A binder at this site on the helix-turn-helix DNA binding domain protein faced a mixed chemical problem: helices that placed leucine and tyrosine side chains beside charged arginines, bordered by a glycine-rich loop and an acidic tail. An antibody Fv was varied against this surface, and each trial was compared with the parent sequence, meaning the best design up to that point. All structures and effects on binding were computed, and none was tested by experiment.

Target sequence: MGLVPLPSDDEVVKAWREHGKNNSATARALGVNESTIRKVIVRATGRTPRPYKRLPLAGAQLYGAYLKEGGDCHSVGRLARRYGVKPQSVRAALRRYLDRVDPVN

Starting Fv: VH: EVQLVESGGGLVQPGGSLRLSCAASGFIFSLYDMNWVRQAPGKGLEWVGQIRITAQGGTTHYAESVKGRFTISRDDSKNSLYLQMNSLKTEDTAVYYCARYPPFDNGLDYWGQGTTVTVSS VL: DIVMTQTPLSLSVTPGQPASISCKSSQSLDTEYVDGVLNWVLQKPGQSPQRLIYEVSNRSSGVPDRFSGSGSGTDFTLKISRVEAEDVGVYYCMQVLNSITFGQGTKLEIK

Predicted structure:
């Protein structure tokens, strides 16, 4: 199997725009790793890839927000989308709160 | 240690009433939605209903087979869950389990040992 | 209601051999965060039910690693890599996306 040539910067940017400016989706579509996409996007556009934000709530405030979202199987995902954070970050923060208030659970 | 202990089962005639209790210990009861699940002799598991935490309005939801006849309540000050069963039918004969629904993990993580209800003439 | 269909309903396995149980739901169990809100529950003879696996693949505390869960959407599988005598009982899949419903159960026996 020979080496596959890397896409040009223009091809990467075009695919990136077509995939909602999502580095991971672009990497999958083009068959290259995500770090290659990130480097090209920065080089071609001057734009830093968008990282997940830090979760702005914790403890009782986050738990209150979770309950306002329904306190059900959809709530973690909705909070993650609202704050632009990974869903597992929301769950981990909520778990830390539960462990503090109910440590034998 | 988490414990759930059901009580109140017994023999009752069709059309009668019975009240089951579930005593909880080893966790902060008010943080957990609670469920009743039953099992007819030789049969599979059947969900009966759920009561949400008071912070979510303490709302209840029921399986269609028991709606209008069964009422779930909770008393957080007594760490207790209740099932009021009215207009009992022979098909309500089962072992009744209480089960805990933990926050953030979707499932039933602890089950009691069950209490037996027999509805027969 | 979401209908949960298990196959097979009965399974007889030689000790040390693998076992596999399928569970299919009438609609997707995926949420935005989790590929399925699907649990596996074991009821050993004469005992109350106990949770084995939650959210498709997470083993509950004390559950041996020979148990594994997989799947997403409407198709889920529980696997036991090497069946032991203590594994006998009835296995139920259980969804918690919309109310709670159980599969019919799969009775596992040692032959």
């Amino acid at each position: 199997m020979g080496l596959v040539p890397l896409p040009s910067d223009d091809e990467v940017v075009k695919a990136w725009r077509e995939h909602g400016k999502n580095n991971s989706a672009t990497a999958r579509a083009l068959g290259v790793n995500e770090s290659t996409i990130r480097k090209v996007i920065v080089r071609a556009t001057g734009r830093t890839p968008r990282p997940y934000k830090r979760l702005p709530l914790a403890g009782a405030q986050l738990y209150g927000a979770y309950l306002k979202e329904g306190g059900d199987c959809h709530s973690v995902g909705r909070l993650a989308r609202r704050y632009g954070v990974k869903p597992q970050s929301v769950r981990a923060a909520l778990r830390r709160y539960l462990d503090r208030v109910d440590p034998v659970n | 240690e988490v414990q759930l202990v059901e009580s109140g089962g017994g023999l009752v005639q069709p059309g009668g009433s019975l009240r089951l209790s579930c005593a909880a210990s080893g966790f902060i009861f008010s943080l957990y939605d609670m469920n009743w699940v039953r099992q007819a002799p030789g049969k599979g598991l059947e969900w009966v209903g759920q009561i949400r935490i008071t912070a979510q309005g303490g709302t209840t939801h029921y399986a269609e087979s028991v709606k209008g006849r069964f009422t779930i309540s909770r008393d957080d000050s007594k760490n207790s869950l209740y099932l009021q069963m009215n207009s009992l039918k022979t098909e309500d004969t089962a072992v009744y389990y209480c089960a805990r629904y933990p926050p953030f993990d979707n499932g039933l993580d602890y089950w009691g040992q069950g209490t037996t209800v027999t509805v027969s003439s | 209601d979401i209908v949960m269909t298990q196959t097979p309903l009965s399974l007889s396995v030689t000790p040390g051999q693998p076992a596999s149980i399928s569970c299919k739901s009438s609609q997707s169990l995926d949420t935005e965060y989790v590929d399925g809100v699907l649990n596996w529950v074991l009821q050993k003879p004469g005992q109350s039910p106990q949770r084995l696996i939650y959210e498709v693949s997470n083993r509950s505390s004390g559950v041996p690693d020979r148990f594994s869960g997989s799947g997403s959407g409407t198709d889920f599988t529980l696997k036991i890599s090497r069946v032991e005598a203590e594994d006998v009982g009835v296995y139920y899949c259980m969804q918690v996306l919309n109310s709670i419903t159980f599969g019919q159960g799969t009775k596992l026996e040692i032959k």

Numbering is sequential along each chain. Binder residues are marked VH or VL, and unmarked residues belong to the target.

## Trial 1: VH 28 and VL 97

Valine in place of VH Ile28, with serine in place of VL Leu97, was predicted to be affinity-reducing. The valine preserved the packing and backbone hydrogen bond to Asp102, whereas the serine lost a marginal contact with Cys73 and His74. That loss may have mattered, but the mutations were not separated.

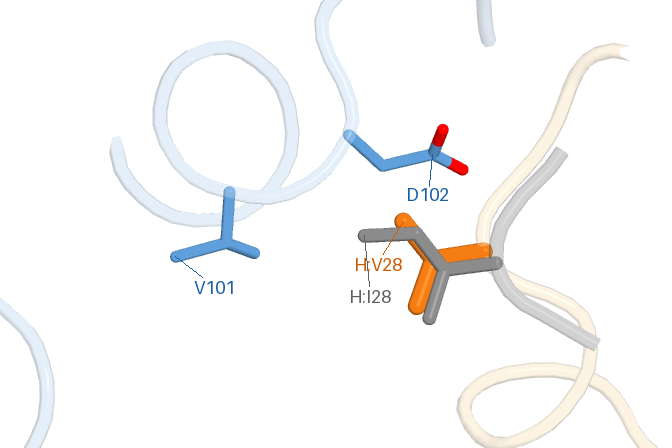
Valine in place of VH Ile28 beside Val101 and Asp102, with the old side chain gray, the new one orange and target residues blue. Each close-up shows one of several predicted models, with close polar atoms joined by dashes; the discussion ignores those that don't recur across predictions.

## Trial 2: VH 102

Tyrosine in place of VH Pro102 outperformed the parent sequence in predicted binding and was carried forward. Proline had made no stable contact from this CDR-H3 position. Tyrosine lay against Leu98, as VH Leu31 and VH Tyr32 now did too. Either the added burial or release from proline's backbone constraint could have helped.

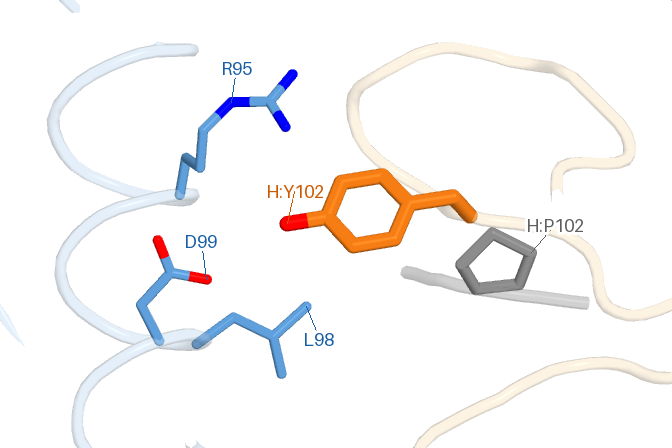
Tyrosine in place of VH Pro102, with Arg95, Leu98 and Asp99.

## Trial 3: VH 53 and 101

Tyrosine in place of VH Ile53 and methionine in place of VH Tyr101 severely impaired modelled binding. The new tyrosine packed against Leu67, which isoleucine had only grazed, but the methionine gave up a slight contact with Cys73, and VH Leu31 left Leu98. These modest shifts did not explain so large a decline.

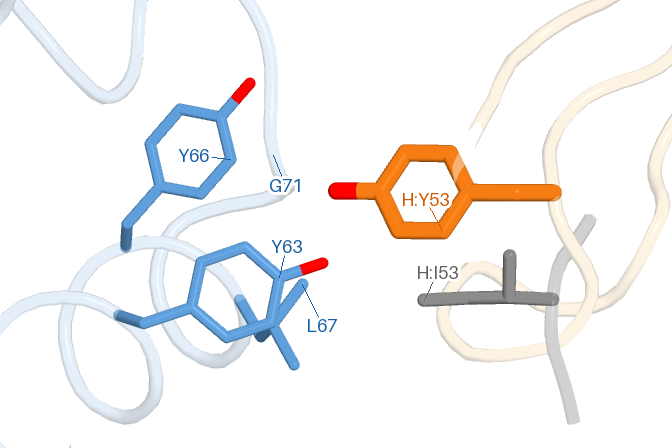
Tyrosine in place of VH Ile53, with Tyr63, Tyr66, Leu67 and Gly71.

## Trial 4: VH 102 and 106

Threonine in place of VH Tyr102, with aspartate in place of VH Asn106, was predicted to be affinity-neutral and was not retained. Threonine lost the packing against Leu98 and only brushed Arg95. Aspartate, similar in shape to asparagine, stayed against Cys73.

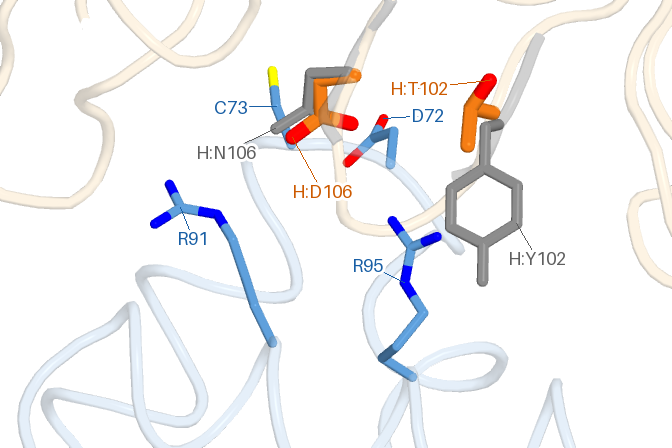
Threonine in place of VH Tyr102 and aspartate in place of VH Asn106 near Cys73, Arg91 and Arg95, with the old binder superposed on the new pose.

## Trial 5: VH 102

Alone, threonine in place of VH Tyr102 roughly matched the parent sequence in predicted binding, and tyrosine stayed. Threonine made no stable contact, and VH Leu31 again left Leu98. The gain in trial 2 therefore probably owed more to removing proline than to aromatic packing.

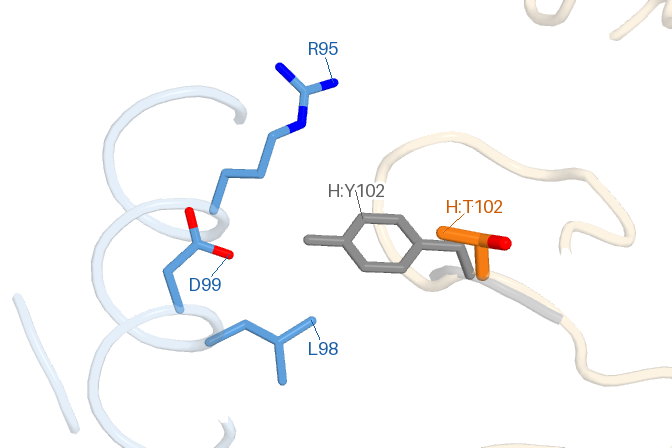
Threonine in place of VH Tyr102, with Arg95, Leu98 and Asp99.

## Trial 6: VH 104 and VL 37

Tyrosine in place of VH Phe104 and isoleucine in place of VL Val37 scarcely moved computed binding, and neither was kept. The ring lost Tyr63 but remained among Tyr66, Leu94, Arg95 and Leu98, adding packing against Arg91. Isoleucine met Cys73 as valine had. Both sites apparently tolerated a slightly larger side chain of the same kind.

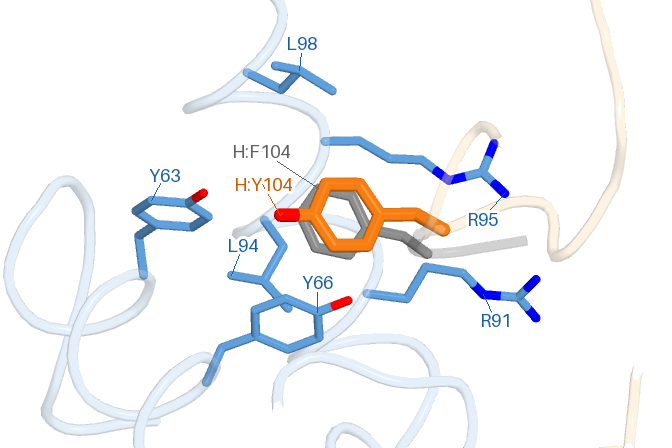
Tyrosine in place of VH Phe104, with Tyr63, Tyr66, Arg91, Leu94, Arg95 and Leu98.

## Trial 7: VH 28 and 52

Valine in place of VH Ile28, with lysine in place of VH Arg52, was predicted to be affinity-enhancing, and both entered the parent sequence. Valine kept the contacts with Asp102. Arginine had hydrogen-bonded to the backbone of Gly70 and Gly71, whereas lysine reached only Gly71. Meanwhile, VH Gln56 bonded to Gly70 and VH Ile53 settled against Leu67. A better-seated CDR-H2 was a plausible cause, although neither mutation was isolated.

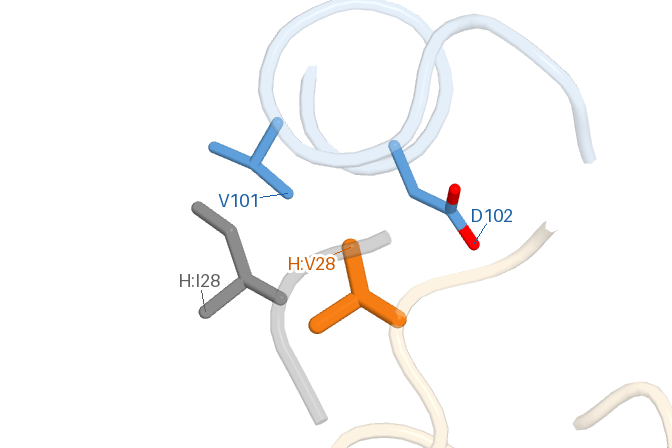
Valine in place of VH Ile28, with Val101 and Asp102.

## Trial 8: VH 32, VL 54 and VL 96

Phenylalanine in place of VH Tyr32, glycine in place of VL Tyr54 and serine in place of VL Val96 underperformed the parent sequence in predicted binding. Phenylalanine still met Leu98 but, lacking the hydroxyl, lost the hydrogen bond to Asp102, along with the packing there. Glycine removed a framework ring that had skirted Arg91 and Arg95, while serine preserved a faint contact with Cys73. The loss of either tyrosine could have contributed.

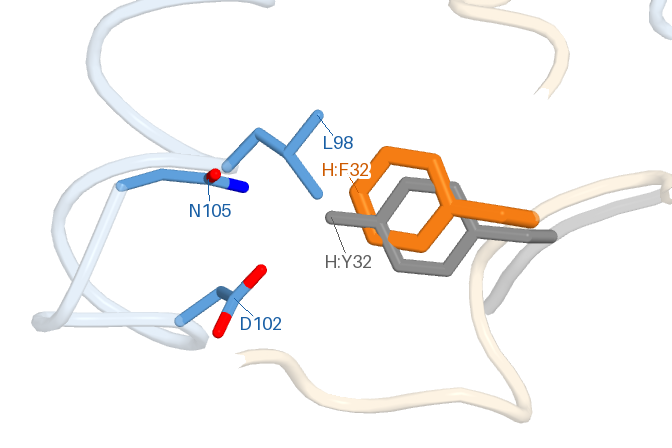
Phenylalanine in place of VH Tyr32, with Leu98, Asp102 and Asn105.

## Trial 9: VH 52, VH 56 and VL 56

Arginine in place of VH Lys52, leucine in place of VH Gln56 and isoleucine in place of VL Val56 improved modelled binding, and all were carried forward. The restored arginine regained its bond to Gly70. Leucine gave up glutamine's hydrogen bonds but extended its packing from Leu67 across Gly70 and Gly71, whose lack of side chains may have allowed a close nonpolar fit. VL 56 made no stable contact before or after. Elsewhere, VH Tyr32 and VH Arg100 gained hydrogen bonds to Asn105. No single mutation could be credited.

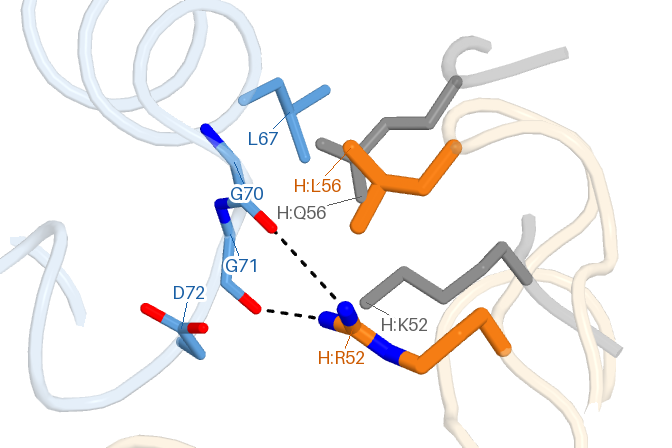
Leucine in place of VH Gln56 and arginine in place of VH Lys52, with Leu67, Gly70, Gly71 and Asp72.

## Trial 10: VH 102 and VL 33

Proline in place of VH Tyr102, with aspartate in place of VL Tyr33, was predicted to be strongly affinity-reducing. Proline lost the contacts with Arg95, Leu98 and Asp99, and CDR-H1 withdrew from Leu98. In CDR-L1, a ring spanning Gly77, Ala80, Arg81 and Pro87 gave way to a salt bridge with Arg81. The charge pair apparently could not offset the combined losses.

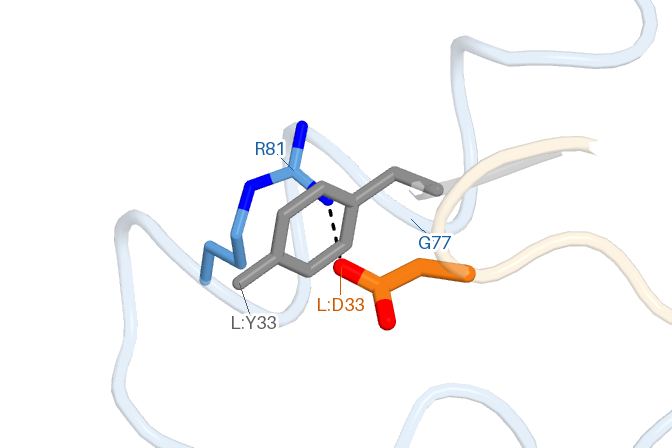
Aspartate in place of VL Tyr33 near Gly77 and Arg81, with the old binder superposed on the new pose.

## Trial 11: VH 104 and VL 97

Lysine in place of VH Phe104 and asparagine in place of VL Leu97 fell far short of the parent sequence in predicted binding. Phenylalanine had occupied the largely nonpolar patch around Tyr66 and Leu94, and leucine had engaged His74. The variant could not be placed reliably on the target, so its contacts were unknown. The cost of burying a charge was one possible explanation.

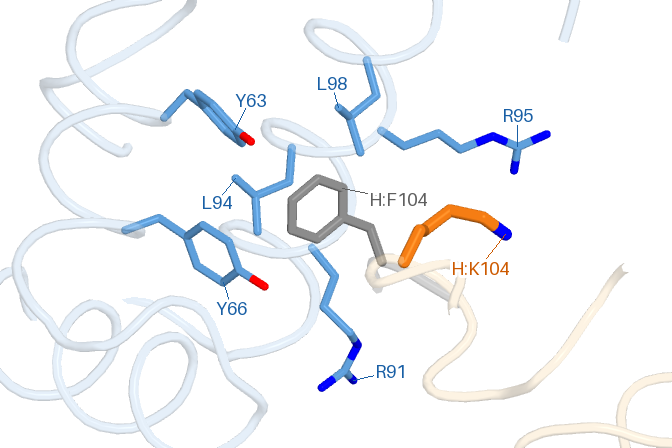
Lysine in place of VH Phe104, with Tyr63, Tyr66, Leu94 and Leu98.

## Trial 12: VH 28 and 31

Arginine in place of VH Val28 and isoleucine in place of VH Leu31 left computed binding essentially unchanged and were not adopted. Arginine kept Asp102 and added packing and a hydrogen bond at Val101, while isoleucine preserved the contact with Leu98. The extra contacts brought no evident net benefit.

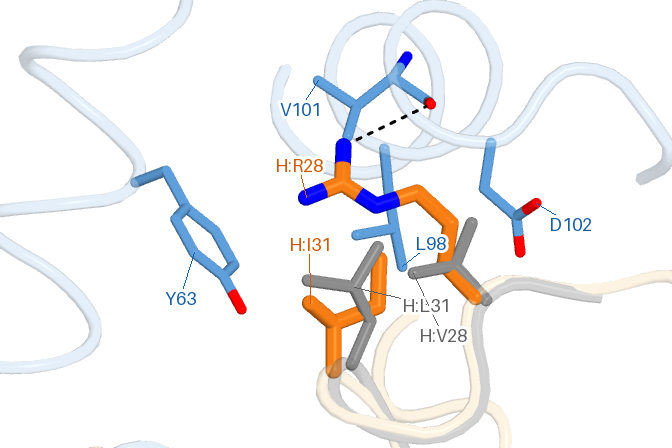
Arginine in place of VH Val28 and isoleucine in place of VH Leu31, with Tyr63, Leu98, Val101 and Asp102.

## Trial 13: VH 52

Serine in place of VH Arg52 was predicted to be affinity-neutral, and arginine remained. The short side chain lost the hydrogen bonds to Gly70 and Gly71, suggesting that they contributed little in this background, perhaps because water could replace them.

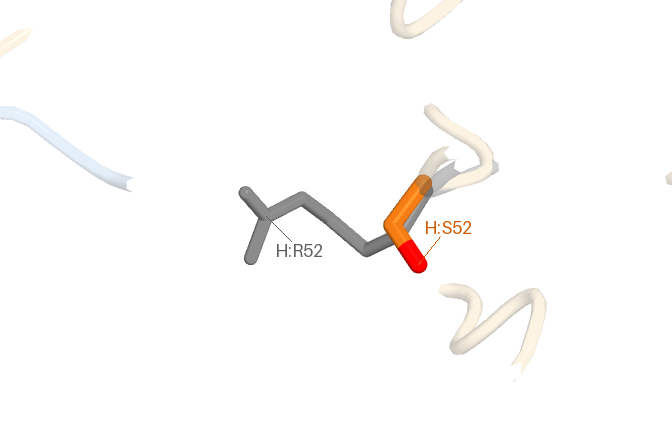
Serine in place of VH Arg52, with the old binder superposed on the new pose.

## Trial 14: VL 35

Threonine in place of VL Asp35 was about level with the parent sequence in predicted binding and was set aside. A salt bridge and backbone hydrogen bond to Arg91 dwindled to a glancing contact. VL Glu55 also paired with Arg91, which may have made the aspartate redundant.

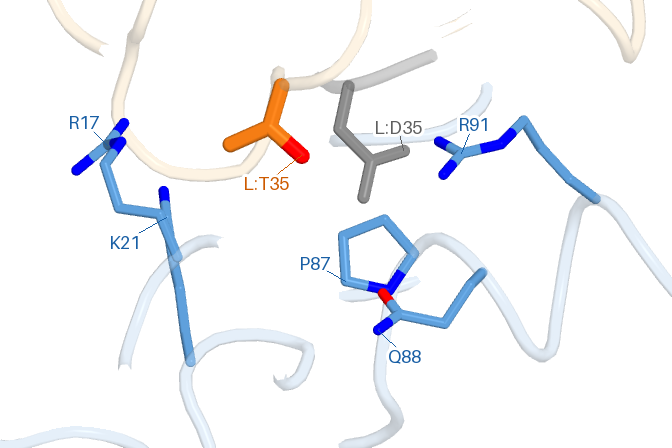
Threonine in place of VL Asp35, with Pro87, Gln88 and Arg91.

## Trial 15: VH 107

Serine in place of VH Gly107 did not appreciably shift modelled binding, so glycine stayed. Neither residue made a lasting target contact, and CDR-H3 seemed able to accommodate a small side chain here.

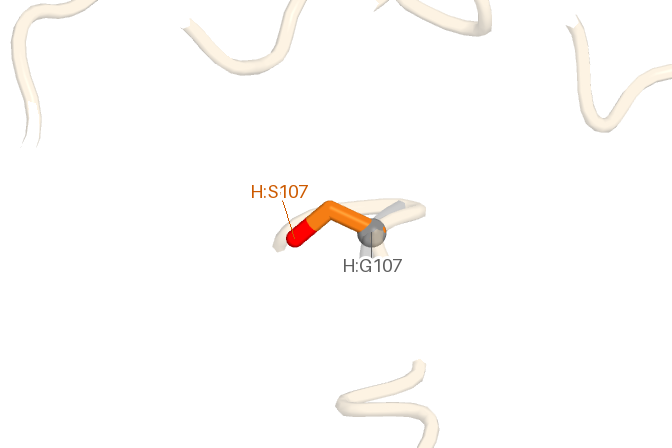
Serine in place of VH Gly107.

## Trial 16: VH 28

Tyrosine in place of VH Val28 was predicted to be affinity-neutral and was not kept. The ring added packing against Val101 while the contacts with Asp102 persisted. Every residue tried here bonded to Asp102 through its own backbone, which probably explained the tolerance.

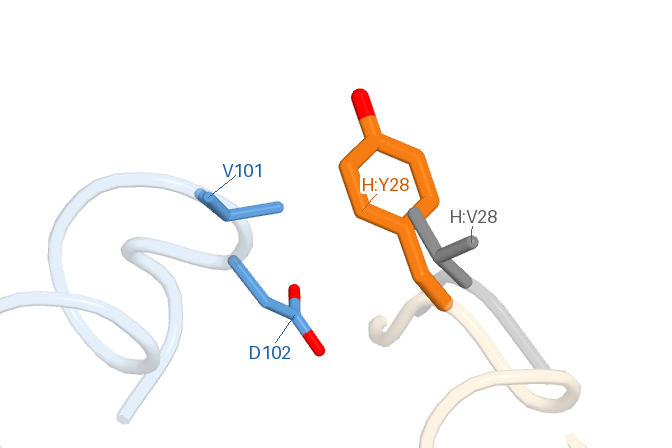
Tyrosine in place of VH Val28, with Val101 and Asp102.

## The resulting design

The best design came from trial 9 and was predicted to bind far better than the start, with a confidently modelled interface. It differed from the start by VH Val28, VH Leu56, VH Tyr102 and VL Ile56.

Final Fv: VH: EVQLVESGGGLVQPGGSLRLSCAASGFVFSLYDMNWVRQAPGKGLEWVGQIRITALGGTTHYAESVKGRFTISRDDSKNSLYLQMNSLKTEDTAVYYCARYYPFDNGLDYWGQGTTVTVSS VL: DIVMTQTPLSLSVTPGQPASISCKSSQSLDTEYVDGVLNWVLQKPGQSPQRLIYEISNRSSGVPDRFSGSGSGTDFTLKISRVEAEDVGVYYCMQVLNSITFGQGTKLEIK

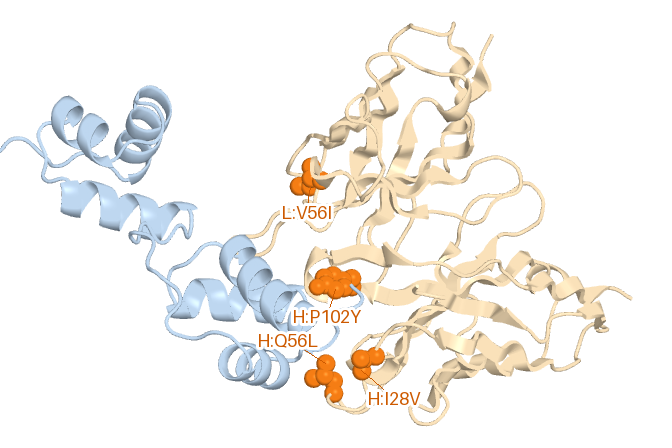
The final complex, with the target pale blue, the binder pale orange and side chains that differ from the start as orange spheres.

The predictions favored an interface built around an aromatic ring at VH 104, either phenylalanine or tyrosine, set against Tyr66, Leu94 and Leu98. Around it, they favored tyrosine at VL 33 across Gly77, Ala80, Arg81 and Pro87, tyrosine at VH 32 for hydrogen bonding to Asp102, and leucines at VH 56 and VL 97 against the glycine loop and His74, respectively. These preferences were inferred from combined mutations. Single mutations gave firmer evidence at VH 102, where tyrosine or threonine served and proline was best avoided. Acidic VH Asp105 and VL Glu55 complemented the target's arginines but were never varied.

VH 28, VH 52, VH 107 and VL 35 tolerated substitution. The combinations most disfavored were those that included a charged residue at VH 104 or VL 33, and the pairing of tyrosine at VH 53 with methionine at VH 101.